# Editing a nanobody against a clan AA aspartic protease

The target is a clan AA aspartic protease from an Armatimonadota bacterium, possibly a single domain of it: MEGVVRKLQAVIGIPFSILGRPDIVIEFVVDTGFSGELLLPKEAVEILGLPYQIDVMSTLADGVSRRVALHKATISWNGELLDVGVLATGNRPLLGTALLADHRLEIEFDEDSIVHVY

The starting binder is a nanobody (VHH): QVQLVESGGGLVQAGGSLRLSCTASGRSISDYTMAWFRQAPGKEREFLATVYWGDDSTYYMDSVKGRFTISRDKGKNTVYLQMDSLKPEDTAVYYCTALDLTPDMPLYWGQGTQVTVSS

The predicted pose of the binder on its target:
């Protein structure tokens, strides 16, 4: 699957499957410092109607553990439907290393360069 | 930057109806997923309903499903919340929001309109 470099950020569009409507594509910034699957701001998770699963403890870059709601989403990842966790926190869409496990991420940090995930 | 202005709030008796309007300027509402929230005094903000960009599909919280209807008129750049069968617990400030699905995922808020439902 492929993405694009914009403003020195690797951006990957991920199709979300929401029951009863056409898929929507959400653009995520790849963050290799994030160990989860996906992360969206709390209000975005609510507006998109992603079902709540459970609260988890999440430790962010500041080293502080916080209770954060984990939601469920069905996405298209490398041509296959996956059920993934979405942490309802932060202020931007992040794609973490749990979703990149067993993949090769290649990025050339030039504007409009292709991001590759094998 | 989109600017959102809510209107149509007021005092209504229980069982009554109101229609809220949210008029956008600066950008088209077609570029956003539009939603309504409310906040009662001393309570956290509560998500109510969404109308998705593109196809006008909708999503509602169970607490308002069947009583509230979100809709939009792209020609007037306006989103509506039709509220029927109002209850005293619906008393709150109602906020319109616009969610941009770009990588920064900005969320824009209106200033709110007060709805008061008397028993």
């Amino acid at each position: 699957m492929e993405g694009v470099v914009r403003k020195l950020q690797a951006v990957i569009g991920i199709p979300f499957s929401i029951l009863g409507r056409p898929d929507i594509v959400i653009e995520f910034v790849v963050d290799t410092g994030f160990s989860g699957e996906l992360l969206l701001p709390k209000e975005a998770v609510e507006i998109l109607g992603l079902p709540y699963q459970i609260d988890v403890m999440s430790t962010l870059a500041d080293g502080v553990s916080r209770r954060v709601a984990l939601h469920k989403a069905t996405i298209s990842w490398n041509g296959e439907l996956l059920d993934v966790g979405v942490l309802a926190t932060g202020n931007r869409p992040l794609l973490g290393t749990a979703l990149l496990a067993d993949h090769r991420l290649e990025i050339e940090f030039d504007e409009d360069s292709i991001v590759h995930v094998y | 930057q989109v600017q959102l202005v809510e209107s149509g709030g007021g005092l209504v008796q229980a069982g009554g109806s109101l229609r809220l309007s949210c008029t956008a300027s600066g950008r088209s509402i077609s570029d956003y997923t539009m939603a309504w929230f409310r906040q009662a005094p001393g309570k956290e903000r509560e998500f109510l309903a969404t109308v998705y960009w593109g196809d006008d599909s909708t999503y509602y919280m169970d607490s308002v499903k069947g009583r509230f209807t979100i809709s939009r008129d792209k020609g007037k750049n306006t989103v509506y919340l039709q509220m029927d069968s109002l209850k005293p617990e619906d008393t709150a400030v109602y906020y319109c929001t616009a969610l941009d699905l770009t990588p920064d995922m900005p969320l824009y808020w209106g200033q709110g309109t007060q709805v008061t439902v008397s028993s």

The site spans a target helix bearing E43, A44, E46, I47 and L48, along with nearby strands and loops. The binder's CDR1, CDR2 and framework gather around the helix, while CDR3 also reaches target V11, E27 and P93.

Residues are numbered sequentially along each chain, not by an antibody scheme. All structures and outcomes here come from computed models of the interface, not from measurement. Each round edits the parent, meaning the best design so far.

## Round 1: T50D and D55E

In the binder's CDR2, T50 lies against target I47 and hydrogen bonds to its backbone, while D55 forms a salt bridge with target R21. What happens when they become aspartate and glutamate?

The pair comes out far behind in the prediction, with no reliable placement of the binder. Burying a charge beside I47 is a plausible cause, but the two edits cannot be separated.

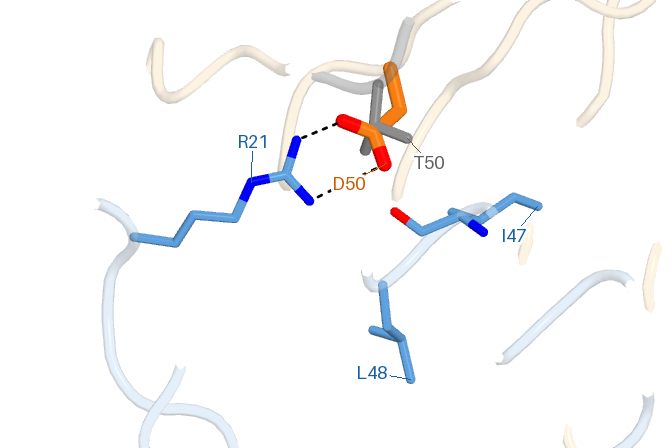
T50D near target R21, I47 and L48, with the old side chain in gray, the new one in orange and target residues in blue. Throughout, dashed lines are the polar contacts of just the one model drawn; a bond that most other predictions lack is treated as absent in the text.

## Round 2: P103A

Binder P103, in CDR3, rests on target V11 and E27. How does alanine fare there?

It is predicted to be helpful, and this design becomes the parent. A103 only grazes target P93, and binder M105 loses its packing. However, binder L101 now lies against target I24 and I26 and forms a backbone-to-backbone hydrogen bond with E27. Removing the proline ring probably frees the loop to align with that strand.

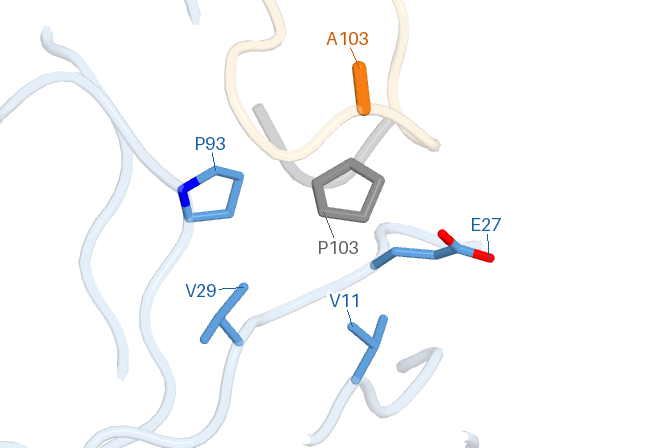
P103A with target V11, E27, V29 and P93.

## Round 3: D31E and D104E

Binder D31 in CDR1 has no lasting target contact, and D104 in CDR3 only brushes target Q9, N91, R92 and P93. Does lengthening both acids matter?

The prediction hardly moves, and the parent stays. E31 still makes no steady contact. E104 hydrogen bonds to target Q9 and lies along R92, forming a salt bridge. Exposed polar contacts compete with water, which may explain the lack of gain.

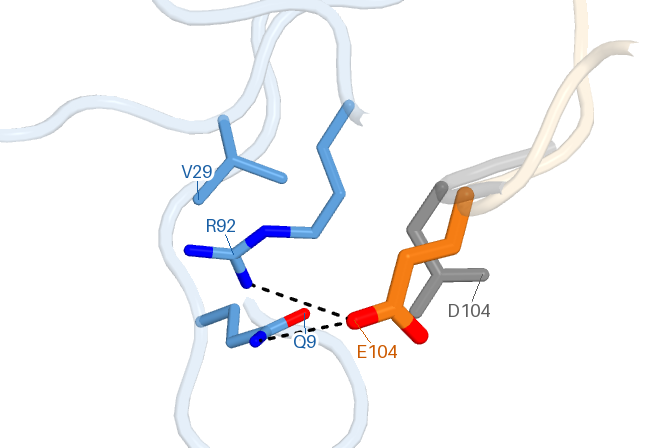
D104E with target Q9, V29 and R92.

## Round 4: Y52L and L107Y

Binder Y52 in CDR2 leans on target R21 and hydrogen bonds to the I47 backbone, while L107 in CDR3 touches target E43. What follows from swapping their side chains?

The swap is predicted to be very harmful. L52 keeps the R21 contact without the hydrogen bond. Y107 meets target P41, E43 and A44 and bonds to the A44 backbone, while binder L99 and P106 lose packing. The bulky ring may displace CDR3, though either edit could be responsible.

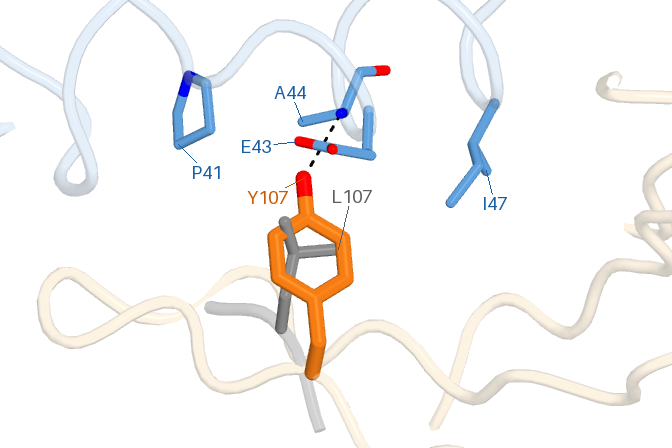
L107Y with target P41, E43, A44 and I47.

## Round 5: D104E

The parent still has D104, skimming target Q9 and the loop around R92. What does glutamate do on its own?

It is predicted to be harmless but no improvement, so it is not kept. The Q9 hydrogen bond and R92 salt bridge appear again. Evidently, added contacts need not make a better design.

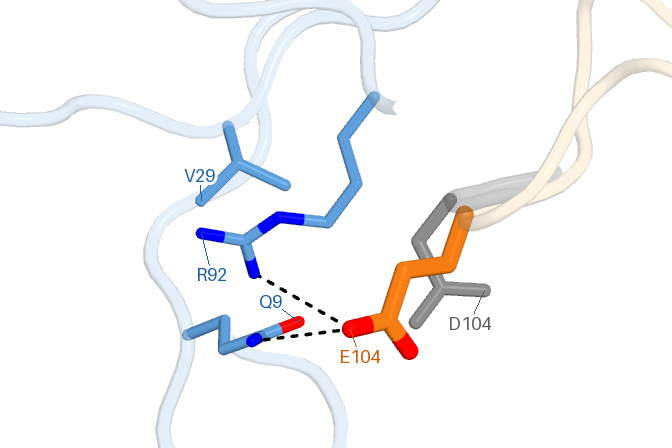
D104E with target Q9, V29 and R92.

## Round 6: A35Y and P106D

Binder A35 in CDR1 sits against target I47, and P106 in CDR3 against target P41 and P93. How do tyrosine and aspartate do in their places?

This variant falls far behind in the prediction, and its binding position cannot be modelled with confidence. Tyrosine may overfill the space beside I47, aspartate may suit the nonpolar prolines poorly, or both.

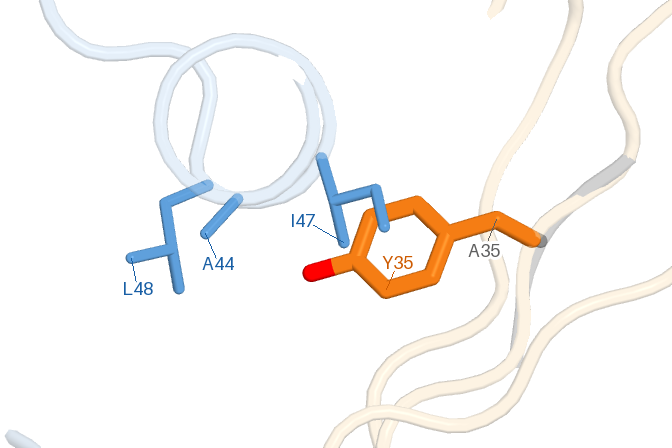
A35Y, laid onto the parent's pose, with target A44, I47 and L48.

## Round 7: Y52V and D104E

Binder Y52 contacts target R21 and the I47 backbone, while D104 lightly touches Q9 and R92. What comes of pairing valine at 52 with glutamate at 104?

The pair comes out ahead in the prediction, and both edits enter the parent. V52 has no steady target contact, E104 engages Q9 and R92 as before, and binder Y59 gains a hydrogen bond to the target G20 backbone. Since D104E alone changed little, Y52V probably drives the gain, perhaps by giving CDR2 room to settle.

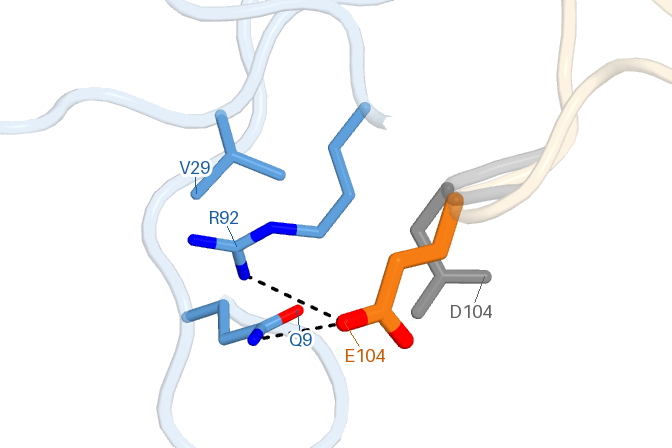
D104E with target Q9, V29 and R92.

## Round 8: L107Q

In the current parent, binder L107 rests on target P41. What is the effect of glutamine, similar in size but polar?

The edit is predicted to be strongly harmful. Q107 makes only glancing contact with target E43 and I47, the binder shifts, and its L99 and L101 both leave target L48. Leucine's nonpolar side chain likely helps seat CDR3 against the helix.

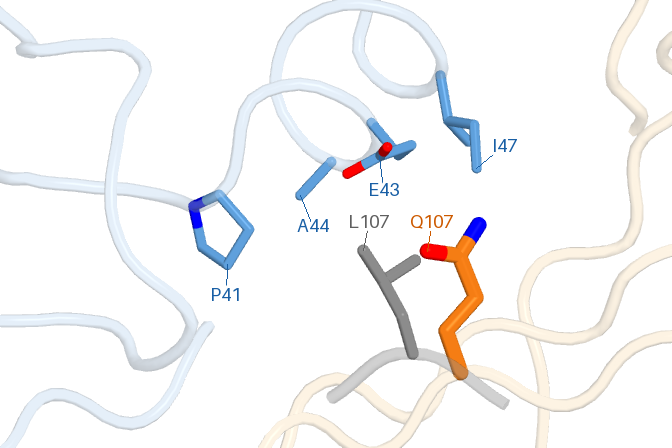
L107Q with target P41, E43, A44 and I47.

## Round 9: Y59F

Binder Y59 in CDR2 lies against target R21 and hydrogen bonds to the G20 backbone. What does removing its hydroxyl do?

The edit is predicted to be harmless, with no gain, and Y59 stays. F59 keeps the R21 contact, and binder V52 picks up target P22. The lost hydrogen bond seems dispensable, or else the new packing offsets it.

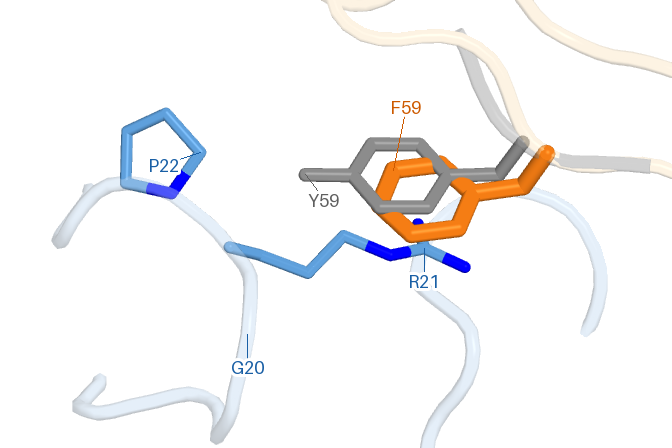
Y59F with target G20, R21 and P22.

## Round 10: T50S

Binder T50 now makes only light contact with target R21 and I47. How does serine, a methyl group smaller, compare?

Serine comes out behind in the prediction. Yet S50 hydrogen bonds to the target I47 backbone, and binder T33, Y59 and L107 gain packing, although Y59 loses its bond to G20. The contacts do not readily explain the result; threonine's methyl may help fill space or steady the side chain.

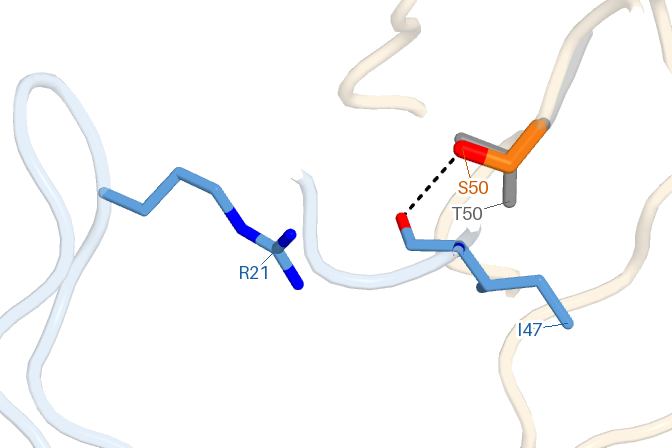
T50S with target R21 and I47.

## Round 11: T33V

Binder T33 in CDR1 just grazes target I47. What happens when valine replaces its hydroxyl with a methyl?

The prediction puts valine ahead, making this the new parent. V33 packs against I47, and the binder shifts. Its T50 bonds to the I47 backbone and A103 meets target V11, while Y59 trades target G20 and R21 for G49. A salt bridge from binder E44 to target K42 is lost. A fully nonpolar side chain of the same shape probably suits isoleucine better.

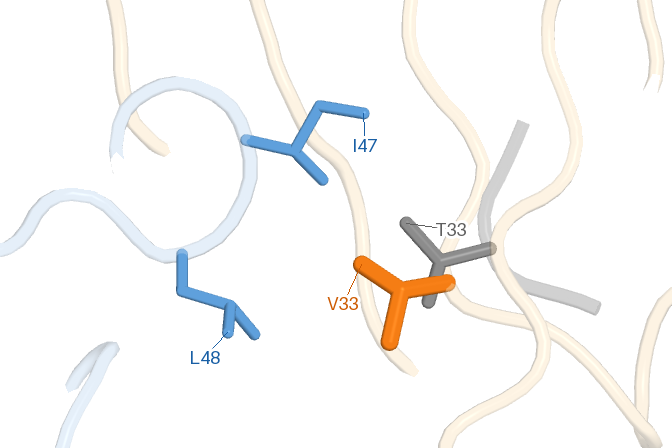
T33V with target I47 and L48.

## Round 12: L107G

Binder L107 now lies against target E43 and I47. What if glycine removes the side chain?

The design lands far behind in the prediction. G107 has no stable contact, binder V33 leaves I47, and T50 loses its hydrogen bond. A new salt bridge from binder R45 to target E46 does not compensate. As with glutamine, losing leucine seems to unsettle the wider fit around the helix.

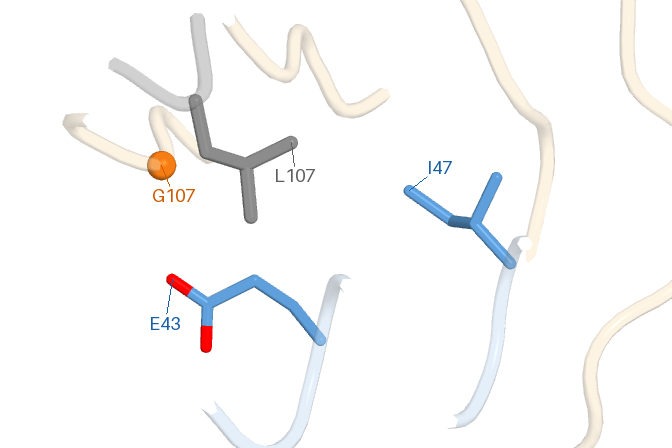
L107G with target E43 and I47.

## Round 13: S57A

Binder S57 in CDR2 hydrogen bonds to the backbone of target L19. How does alanine compare?

The predicted outcome is essentially unchanged, and serine remains. A57 rests against L19 instead, so a small nonpolar contact apparently serves about as well as the hydrogen bond.

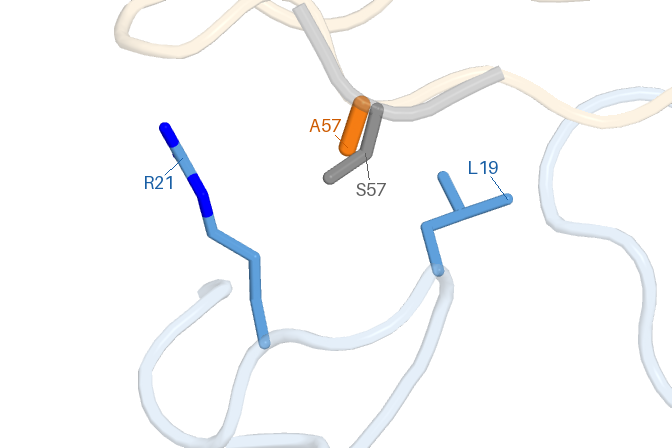
S57A with target L19 and R21.

## Round 14: T50L

Binder T50 both touches target I47 and bonds to its backbone. What does the larger, nonpolar leucine bring?

Leucine is predicted to be severely harmful. L50 contacts target L48 instead, the hydrogen bond is gone, and binder V33 and A35 both lose I47. The extra bulk probably pushes these neighbours off the helix. Taken with serine, this suggests a close size requirement at 50.

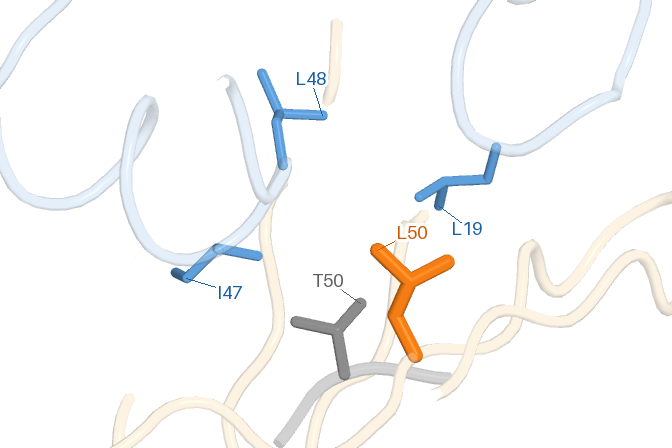
T50L with target L19, I47 and L48.

## Round 15: V33F and T50V

Binder V33 and T50 both press on target I47, with T50 also bonding to its backbone. How do phenylalanine and valine fare together?

They come out behind in the prediction. F33 spreads across target I24, I47 and L48, and V50 keeps the packing but lacks the hydroxyl for the bond. Binder L107 loses I47. Crowding by the ring, the missing bond or both could be the cause.

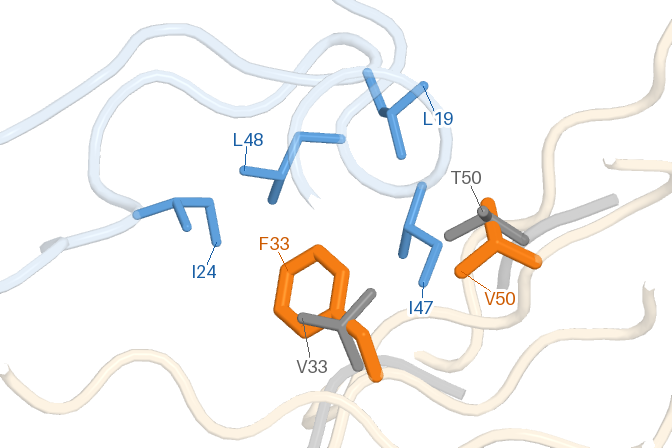
V33F and T50V with target L19, I24, I47 and L48.

## Round 16: W53Y

Binder W53 in CDR2 hydrogen bonds through its backbone to target R21. Does a smaller aromatic side chain make a difference?

Tyrosine is predicted to be harmless but no better, so W53 stays. Y53 makes the same bond, which is consistent with a contact that relies on the backbone more than the ring.

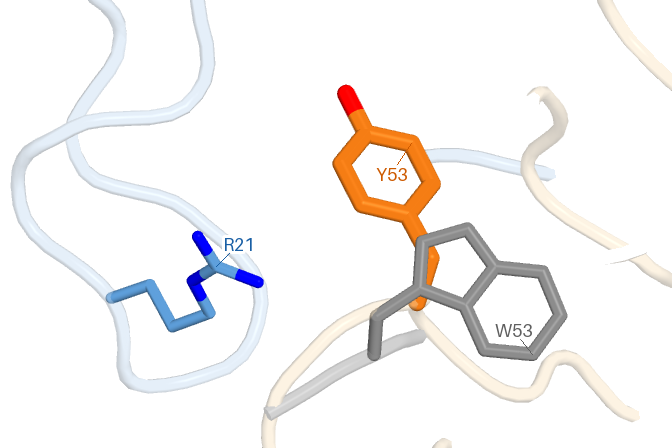
W53Y with target R21.

## The resulting design

The best design is the one from round 11, carrying T33V, Y52V, P103A and D104E. It comes out far ahead of the start in the prediction, with a confidently modelled interface.

Its sequence is: QVQLVESGGGLVQAGGSLRLSCTASGRSISDYVMAWFRQAPGKEREFLATVVWGDDSTYYMDSVKGRFTISRDKGKNTVYLQMDSLKPEDTAVYYCTALDLTAEMPLYWGQGTQVTVSS

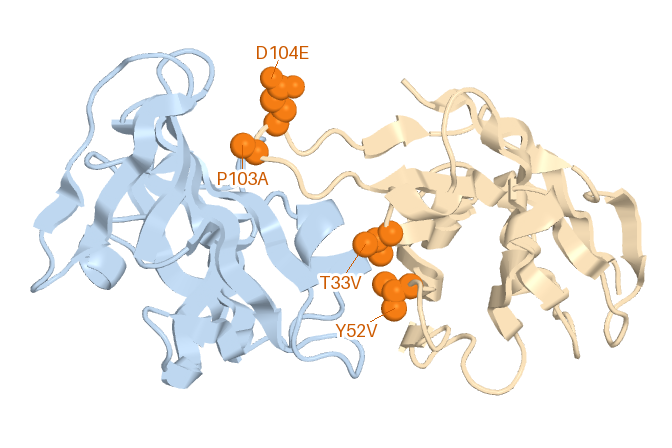
The whole final complex, with the target in pale blue, the binder in pale orange and side chains that differ from the start as orange spheres.

## What this target wants

The predictions favor a snug, mostly nonpolar cradle for target I47, built from binder V33, A35, F37, F47, T50, L99 and L107. Valine is preferred over threonine at 33. Position 50 does best with threonine, which is compact and can bond to the I47 backbone, and 107 with leucine.

Beside the helix, the models favor a CDR3 that can follow the target strand. With alanine at 103, binder L101 and A103 bond to target E27 and rest on I26 and V11, while M105 covers L40, P41 and P93. In CDR2, the compact V52 appears useful and ends up against target L19 and I24. Conservative edits at binder 31, 53, 57, 59 and 104 make little predicted difference.

The predictions argue against proline at 103, serine or leucine at 50, and glutamine or glycine at 107. Aromatic rings at 33, 35 or 107 and aspartate at 50 or 106 are also suspect, though each was tried only alongside another edit. Overall, the models favor preserving the fit around target I47 over adding polar contacts at the edge.